Target, Na+-translocating membrane potential-generating system MpsC domain-containing protein from Peptococcaceae: MSSRKERTAGDDYLGDVKQEIIRCYNQVNQRIFNIGTKWVKVELSDHYIFVIAKHRRVAGNAIVDQKLPILSRMVDVVLLDEFKESLNIELSRQLNLDIETVLKDYDPLTELAGTLIVLNKPL

Starting antibody Fv, with VH and VL each numbered sequentially: VH: QVQLVQSGAEVKKPGASVKVSCKASGYNAKFKPLHWVRQAPGQGLEWMGETQPILRKTTYNEKFKGKATMTRDTSTSTAYMELSSLRSEDTAVYYCTIFPDDGELESYWGQGTLVTVSS VL: DIVMTQTPLSLSVTPGQPASISCRSSQSLSKSSRSSLLEWYLQKPGQSPKLLIYKVSNRESGVPDRFSGSGSGTGFTLKISRVEAEDVGVYYCFQGASSPFTFGGGTKLEIK

Structure prediction before any mutation:
Amino acid sequence: MSSRKERTAGDDYLGDVKQEIIRCYNQVNQRIFNIGTKWVKVELSDHYIFVIAKHRRVAGNAIVDQKLPILSRMVDVVLLDEFKESLNIELSRQLNLDIETVLKDYDPLTELAGTLIVLNKPL
Amino acid sequence: QVQLVQSGAEVKKPGASVKVSCKASGYNAKFKPLHWVRQAPGQGLEWMGETQPILRKTTYNEKFKGKATMTRDTSTSTAYMELSSLRSEDTAVYYCTIFPDDGELESYWGQGTLVTVSS
Amino acid sequence: DIVMTQTPLSLSVTPGQPASISCRSSQSLSKSSRSSLLEWYLQKPGQSPKLLIYKVSNRESGVPDRFSGSGSGTGFTLKISRVEAEDVGVYYCFQGASSPFTFGGGTKLEIK
Repeated sequence: MSSRKERTAGDDYLGDVKQEIIRCYNQVNQRIFNIGTKWVKVELSDHYIFVIAKHRRVAGNAIVDQKLPILSRMVDVVLLDEFKESLNIELSRQLNLDIETVLKDYDPLTELAGTLIVLNKPL
Repeated sequence: QVQLVQSGAEVKKPGASVKVSCKASGYNAKFKPLHWVRQAPGQGLEWMGETQPILRKTTYNEKFKGKATMTRDTSTSTAYMELSSLRSEDTAVYYCTIFPDDGELESYWGQGTLVTVSS
Repeated sequence: DIVMTQTPLSLSVTPGQPASISCRSSQSLSKSSRSSLLEWYLQKPGQSPKLLIYKVSNRESGVPDRFSGSGSGTGFTLKISRVEAEDVGVYYCFQGASSPFTFGGGTKLEIK
């Protein structure tokens, strides 16, 4: 990793990159879901960015959830798709990344969200 | 809010070089990618390249490779673009700009710097 | 490079009448959903460009709702439902999806 990119002495390049990814993630998450995260962790590999976050489920309308559960699930899918598109755009614009795809899922039992960002070429 | 303030107009002779500055002020402006756009007299807008301060990466439009050198000083929140070996066709207004992102639905443009190349 | 072709090159419009500006890209911008970075800018006489529309159809804060954008793939349109005197200037479309990023050639809007 360290030999792949030029570094200035004393720089925390990897930390700076992780911090910007976290900022982008939180900004998009706040806009789309209107929820704060309990924590966000980022791990980088050559072609992959893994983002693990913990947060409560997006609040729905309780009456809709009870009476029209299929509609609630359709809303969840739309929000997830919007999140993936928005994150792609934000990261591409802020970090000039060449992103192949963004994959995301949420487990309400553990309150964990996983996001995998697949790059066409390494950072 | 972000504000971009550019250096003043320059008149240069062919073969000289010029360095245009763009100072960014406002919340987190020094960490945002900064782009350069030129507009020749009576012509449209043309993207020249960008500096990304986090990755420390500069991406040039191939047309301007070798002509333009773009740098960024994050400690002063100032970007620079140097044009070398000036010719009369380099006469243009040069803008710095920050394009909109998903979280902030605004773009910011400097006021423009007229560079005139004449003998 | 993706060439952005605007039509018409100029418009002369009576105040209160609609206007429509087309922008076509030489390659599809929607190879994937992440390629929706299509923006419209207005450059008023003597001023820097200002954003009107981002992501095809989203108006910037403070932009009147008489401006609307639409399109996908290779074809995009900016519409002004009722032109006003303050709308005079040159309109540019811009793609930020594929480097090098490119502007359209511009459409000059004038009042009759």

The structures and binding effects here are computed, not measured, and may be mistaken.

## Step 1

Q: VH Ile54, against target Asp16, Val17, Glu20 and Leu95, becomes Val, and VH Phe99, against target Arg93, becomes Tyr. Does this variant retain less predicted affinity than the starting design?

A: No, it is predicted to hold more, and becomes the reference for further edits. VH Val54 loses only target Asp16, VH Tyr99 keeps target Arg93, and VH Lys32 gains a hydrogen bond to target Gln94. These conservative edits may let the loops settle better, though neither is tested alone.

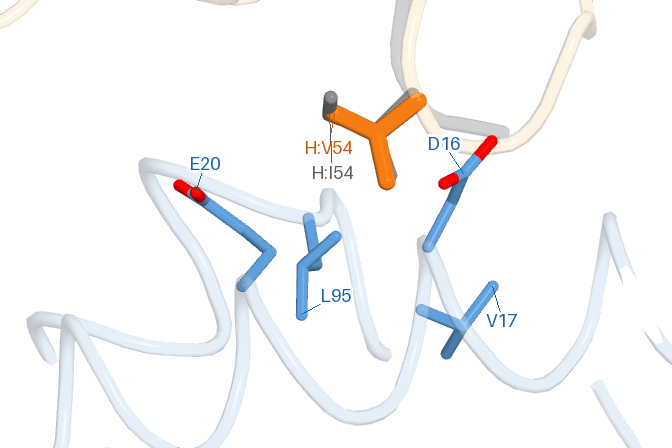
VH Ile54 to Val, old side chain gray and new orange, with target Asp16, Val17, Glu20 and Leu95 in blue. In every panel, a dashed line is a polar contact in that particular model; the text counts only contacts that most of the models share.

## Step 2

Q: VH Asp102 salt-bridges target Arg31 and touches Val28 and Glu90; VL Ser33 hydrogen-bonds target Asn88 and Glu100. What happens with VH Asp102 to Ser and VL Ser33 to Ala?

A: Predicted binding goes down, so the reference stays. VH Ser102 keeps only its backbone hydrogen bonds, and VL Ala33 has no lasting contact. Losing the charge pair, the serine's bonds or both may be responsible.

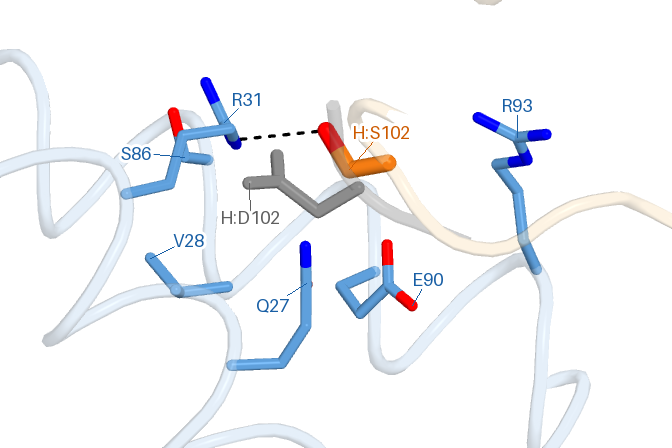
VH Asp102 to Ser, with target Gln27, Val28, Arg31 and Glu90.

## Step 3

Q: VL Ser32 has no regular partner on the target. What does changing it to Asn do?

A: It leaves modelled binding about unchanged and is not kept. Asn finds no partner either, which probably explains the indifference.

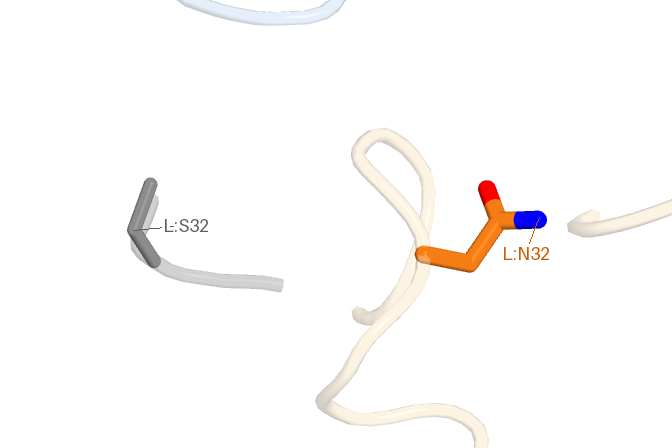
VL Ser32 to Asn, with the old binder laid onto the new pose and no target residue nearby.

## Step 4

Q: VH Arg56 lies against target Tyr13 and salt-bridges Asp16. Does VH Arg56 to Asn retain less predicted affinity than the reference?

A: Yes, it is predicted to retain less, so Arg stays. Both contacts vanish, probably because Asn is too short to reach the ring and has no charge to offer the acid.

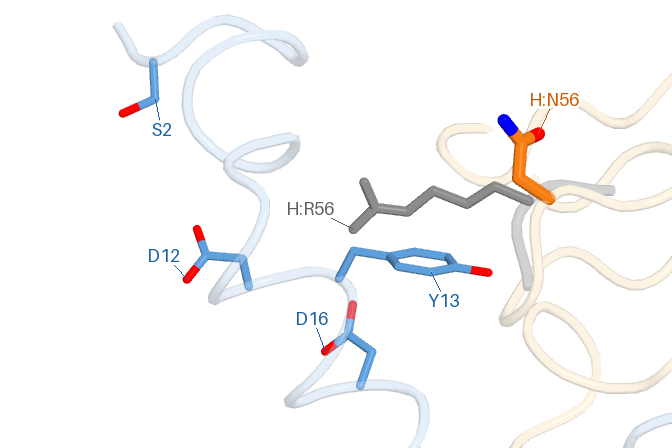
VH Arg56 to Asn, with target Asp12, Tyr13 and Asp16.

## Step 5

Q: VH Gln52 hydrogen-bonds the target's Gln94 backbone and touches Leu95; VL Arg34 has no stable contact. What happens with VH Gln52 to Asn and VL Arg34 to Gly?

A: Computed binding roughly stays put, and neither edit is kept. VH Asn52 preserves the backbone bond. Elsewhere, VL Lys31 gains a salt bridge to target Asp98 while VH Lys32 loses target Gln94, so gains and losses may cancel.

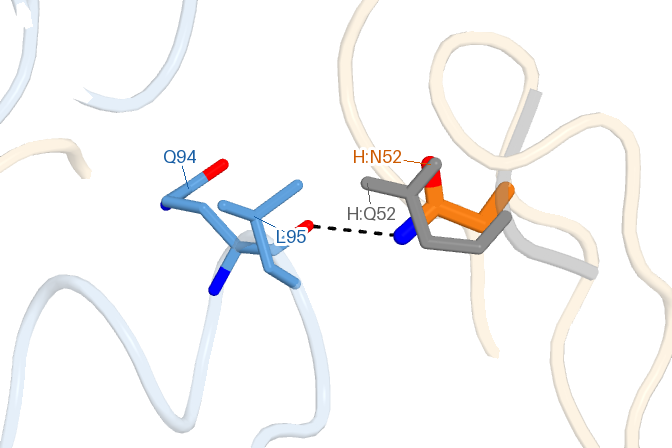
VH Gln52 to Asn, with target Gln94 and Leu95.

## Step 6

Q: VH Lys32 hydrogen-bonds target Gln94 near the like-charged Arg23; VL Leu37 rests on target Ile89. What do VH Lys32 to Met and VL Leu37 to Arg do?

A: They severely impair predicted binding and are dropped. No reliable pose emerges to show why. Met cannot replace the lysine's hydrogen bond, and Arg brings charge to a hydrophobic contact; either could matter.

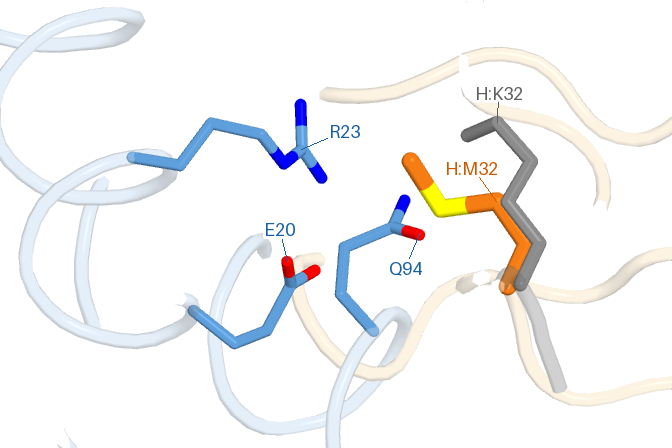
VH Lys32 to Met, laid onto the earlier pose, with target Glu20, Arg23 and Gln94.

## Step 7

Q: The VH Pro100 backbone hydrogen-bonds target Gln94; VL Ser33 bonds target Asn88 and Glu100. With VH Pro100 to Val and VL Ser33 to Ile, is less predicted affinity retained?

A: Yes, far less is expected, and the reference stands. The pose is too uncertain to assign contacts. Removing proline may loosen CDR-H3, while Ile lacks serine's hydroxyl.

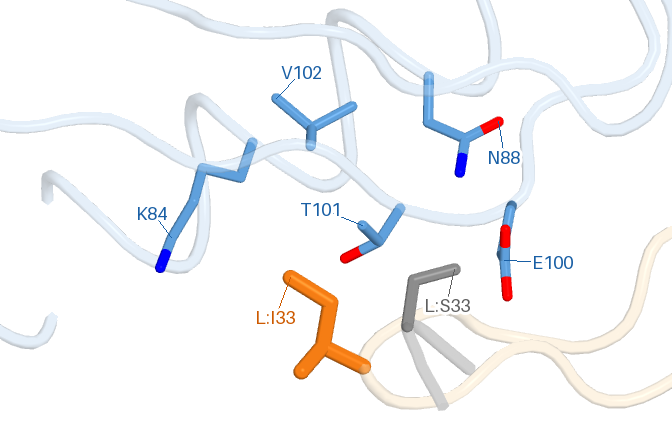
VL Ser33 to Ile, with target Lys84, Asn88 and Glu100.

## Step 8

Q: VH Pro100, with its backbone bond to target Gln94, becomes Leu, and VL Glu39, salt-bridged to target Arg93, becomes Trp. What happens to binding?

A: It is predicted to fall sharply, and both edits are discarded. No dependable pose results. Proline loss is again a suspect, as is placing a bulky, neutral ring where an acid pairs with arginine.

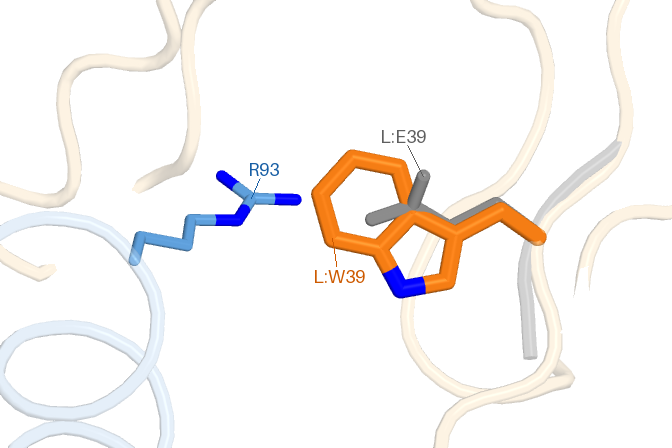
VL Glu39 to Trp, laid onto the earlier pose, with target Arg93.

## Step 9

Q: VH Tyr27 grazes target Arg23, and VH Asn28 sits against it. What do VH Tyr27 to Ala and VH Asn28 to Leu do?

A: They impair modelled binding and are not kept. Neither new residue holds a contact, and VH Val54 loses target Glu20. The aromatic ring may support CDR-H1, or polar Asn may suit the arginine better than Leu does.

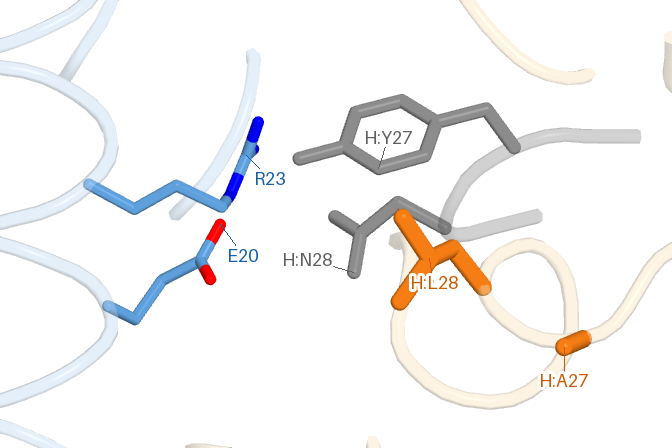
VH Tyr27 to Ala and Asn28 to Leu, with target Glu20 and Arg23.

## Step 10

Q: VH Leu55 touches target Val17 and Leu95; VH Arg56 engages target Tyr13 and Asp16. With VH Leu55 to Gln and VH Arg56 to Tyr, is less predicted affinity retained?

A: Yes, much less is predicted, so the reference remains. The variant has no trustworthy pose. Losing the salt bridge plausibly contributes, as in step 4, but the share due to Gln is unknown.

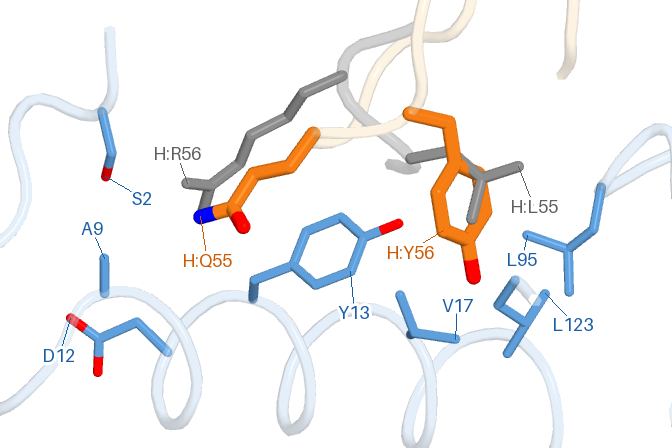
VH Leu55 to Gln and Arg56 to Tyr, laid onto the earlier pose, with target Tyr13, Val17 and Leu95.

## Step 11

Q: VH Leu55, against target Val17 and Leu95, becomes Arg, and VL Ser35, without a lasting contact, becomes Leu. What happens to binding?

A: It is predicted to go up, and this becomes the reference. VH Arg55 still touches target Leu95 and adds hydrogen bonds to target Tyr13 and the Leu95 and Asn96 backbones. VL Leu35 finds no firm partner. Arginine, with its greasy stem and polar tip, is thus the likelier contributor, though it is not tested alone.

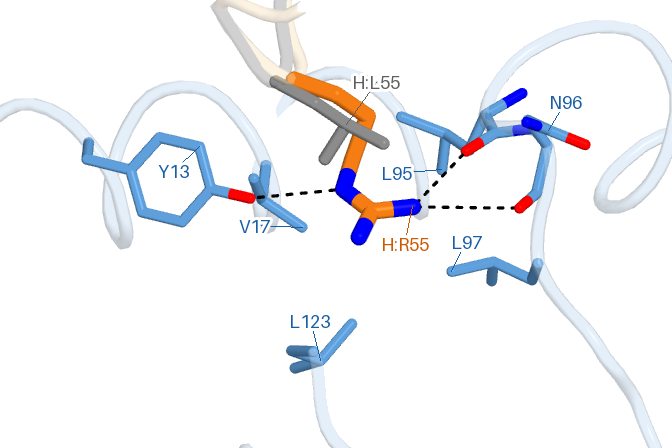
VH Leu55 to Arg, with target Tyr13, Val17, Leu95 and Asn96.

## Step 12

Q: In this reference, VL Ser33 has no consistent target contact. What does changing it to Leu do?

A: It leaves predicted binding essentially unchanged and is not adopted. Leu also stays unengaged, suggesting that this position now tolerates bulk without profiting from it.

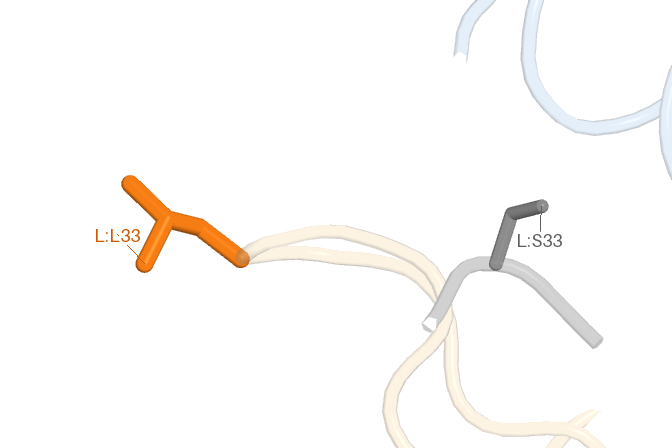
VL Ser33 to Leu, with the old binder laid onto the new pose and no target residue nearby.

## Step 13

Q: VH Gln52 now rests against target Asn96, without its bond to Gln94. Does VH Gln52 to Asn alone retain less predicted affinity?

A: No, it is predicted to hold more, and becomes the reference. VH Asn52 restores the bond to the target's Gln94 backbone, although VH Lys32 and Pro100 lose their bonds to that residue. The shorter amide may fit better beside VH Arg55, or the VL Arg34 edit may mask its benefit in step 5.

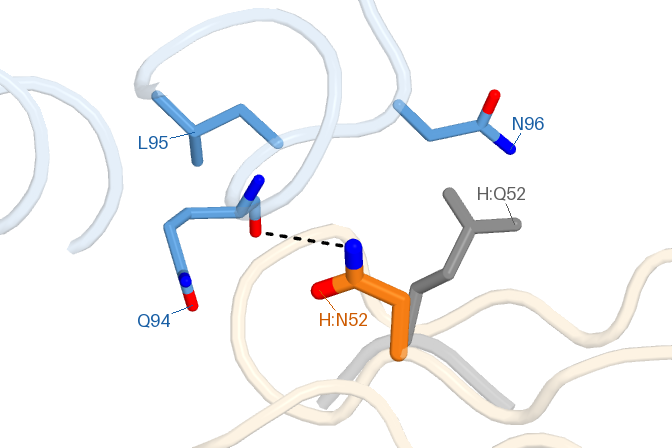
VH Gln52 to Asn, with target Gln94, Leu95 and Asn96.

## Step 14

Q: VH Pro33 presses against target Gln94. What happens when it becomes Ala?

A: Computed binding drops steeply, so Pro stays. Ala only brushes target Asn96, and VH Arg55 loses its bond to that residue's backbone. The proline ring probably supplies both packing and loop shape.

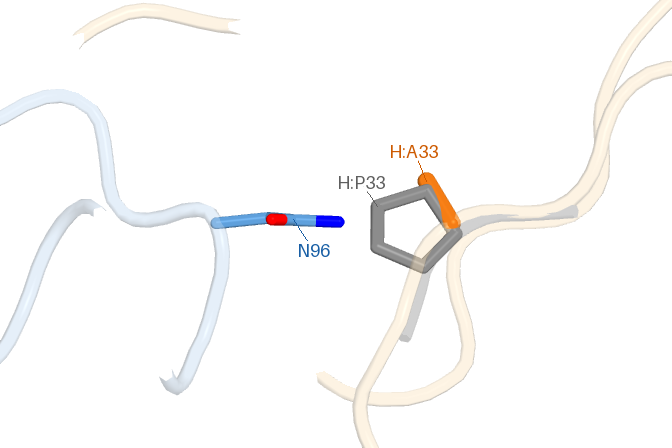
VH Pro33 to Ala, with target Asn96 and the old binder laid onto the new pose.

## What the predictions favor

The best design carries VH Gln52 to Asn, Ile54 to Val, Leu55 to Arg and Phe99 to Tyr, plus VL Ser35 to Leu. It is predicted to bind far better than the start, with moderate confidence in its interface.

Final design: VH: QVQLVQSGAEVKKPGASVKVSCKASGYNAKFKPLHWVRQAPGQGLEWMGETNPVRRKTTYNEKFKGKATMTRDTSTSTAYMELSSLRSEDTAVYYCTIYPDDGELESYWGQGTLVTVSS VL: DIVMTQTPLSLSVTPGQPASISCRSSQSLSKSSRLSLLEWYLQKPGQSPKLLIYKVSNRESGVPDRFSGSGSGTGFTLKISRVEAEDVGVYYCFQGASSPFTFGGGTKLEIK

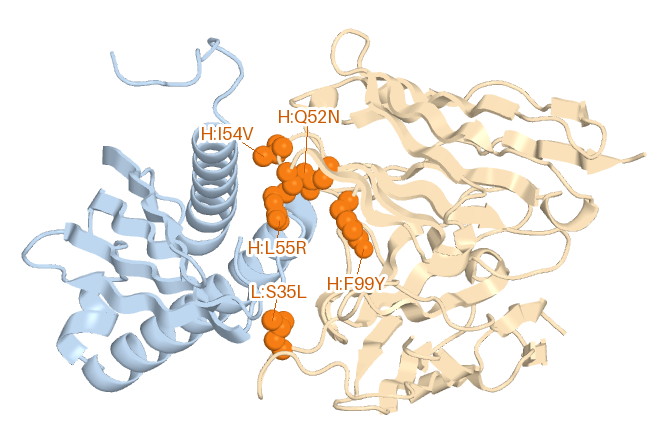
The final complex, target pale blue and binder pale orange, with changed side chains as orange spheres.

Single edits give the clearest preferences: proline at VH 33 against target Gln94, a long cation at VH 56 for target Tyr13 and Asp16, and, in the final setting, a short amide at VH 52 for the target's Gln94 backbone.

Paired edits less directly favor a small hydrophobe at VH 54 by target Val17, arginine at VH 55 for the target's Leu95 and Asn96 backbones, and an aromatic at VH 99 on target Arg93. They also support acids at VH 102 and VL 39, facing target Arg31 and Arg93, and leucines at VL 35 and 37, which both touch target Ile89 in the final model.

The predictions argue against removing these salt bridges, replacing VH Pro33 or, less certainly, replacing VH Pro100 or putting charge at VL 37. Edits at unengaged VL 32 and 33 bring no predicted gain.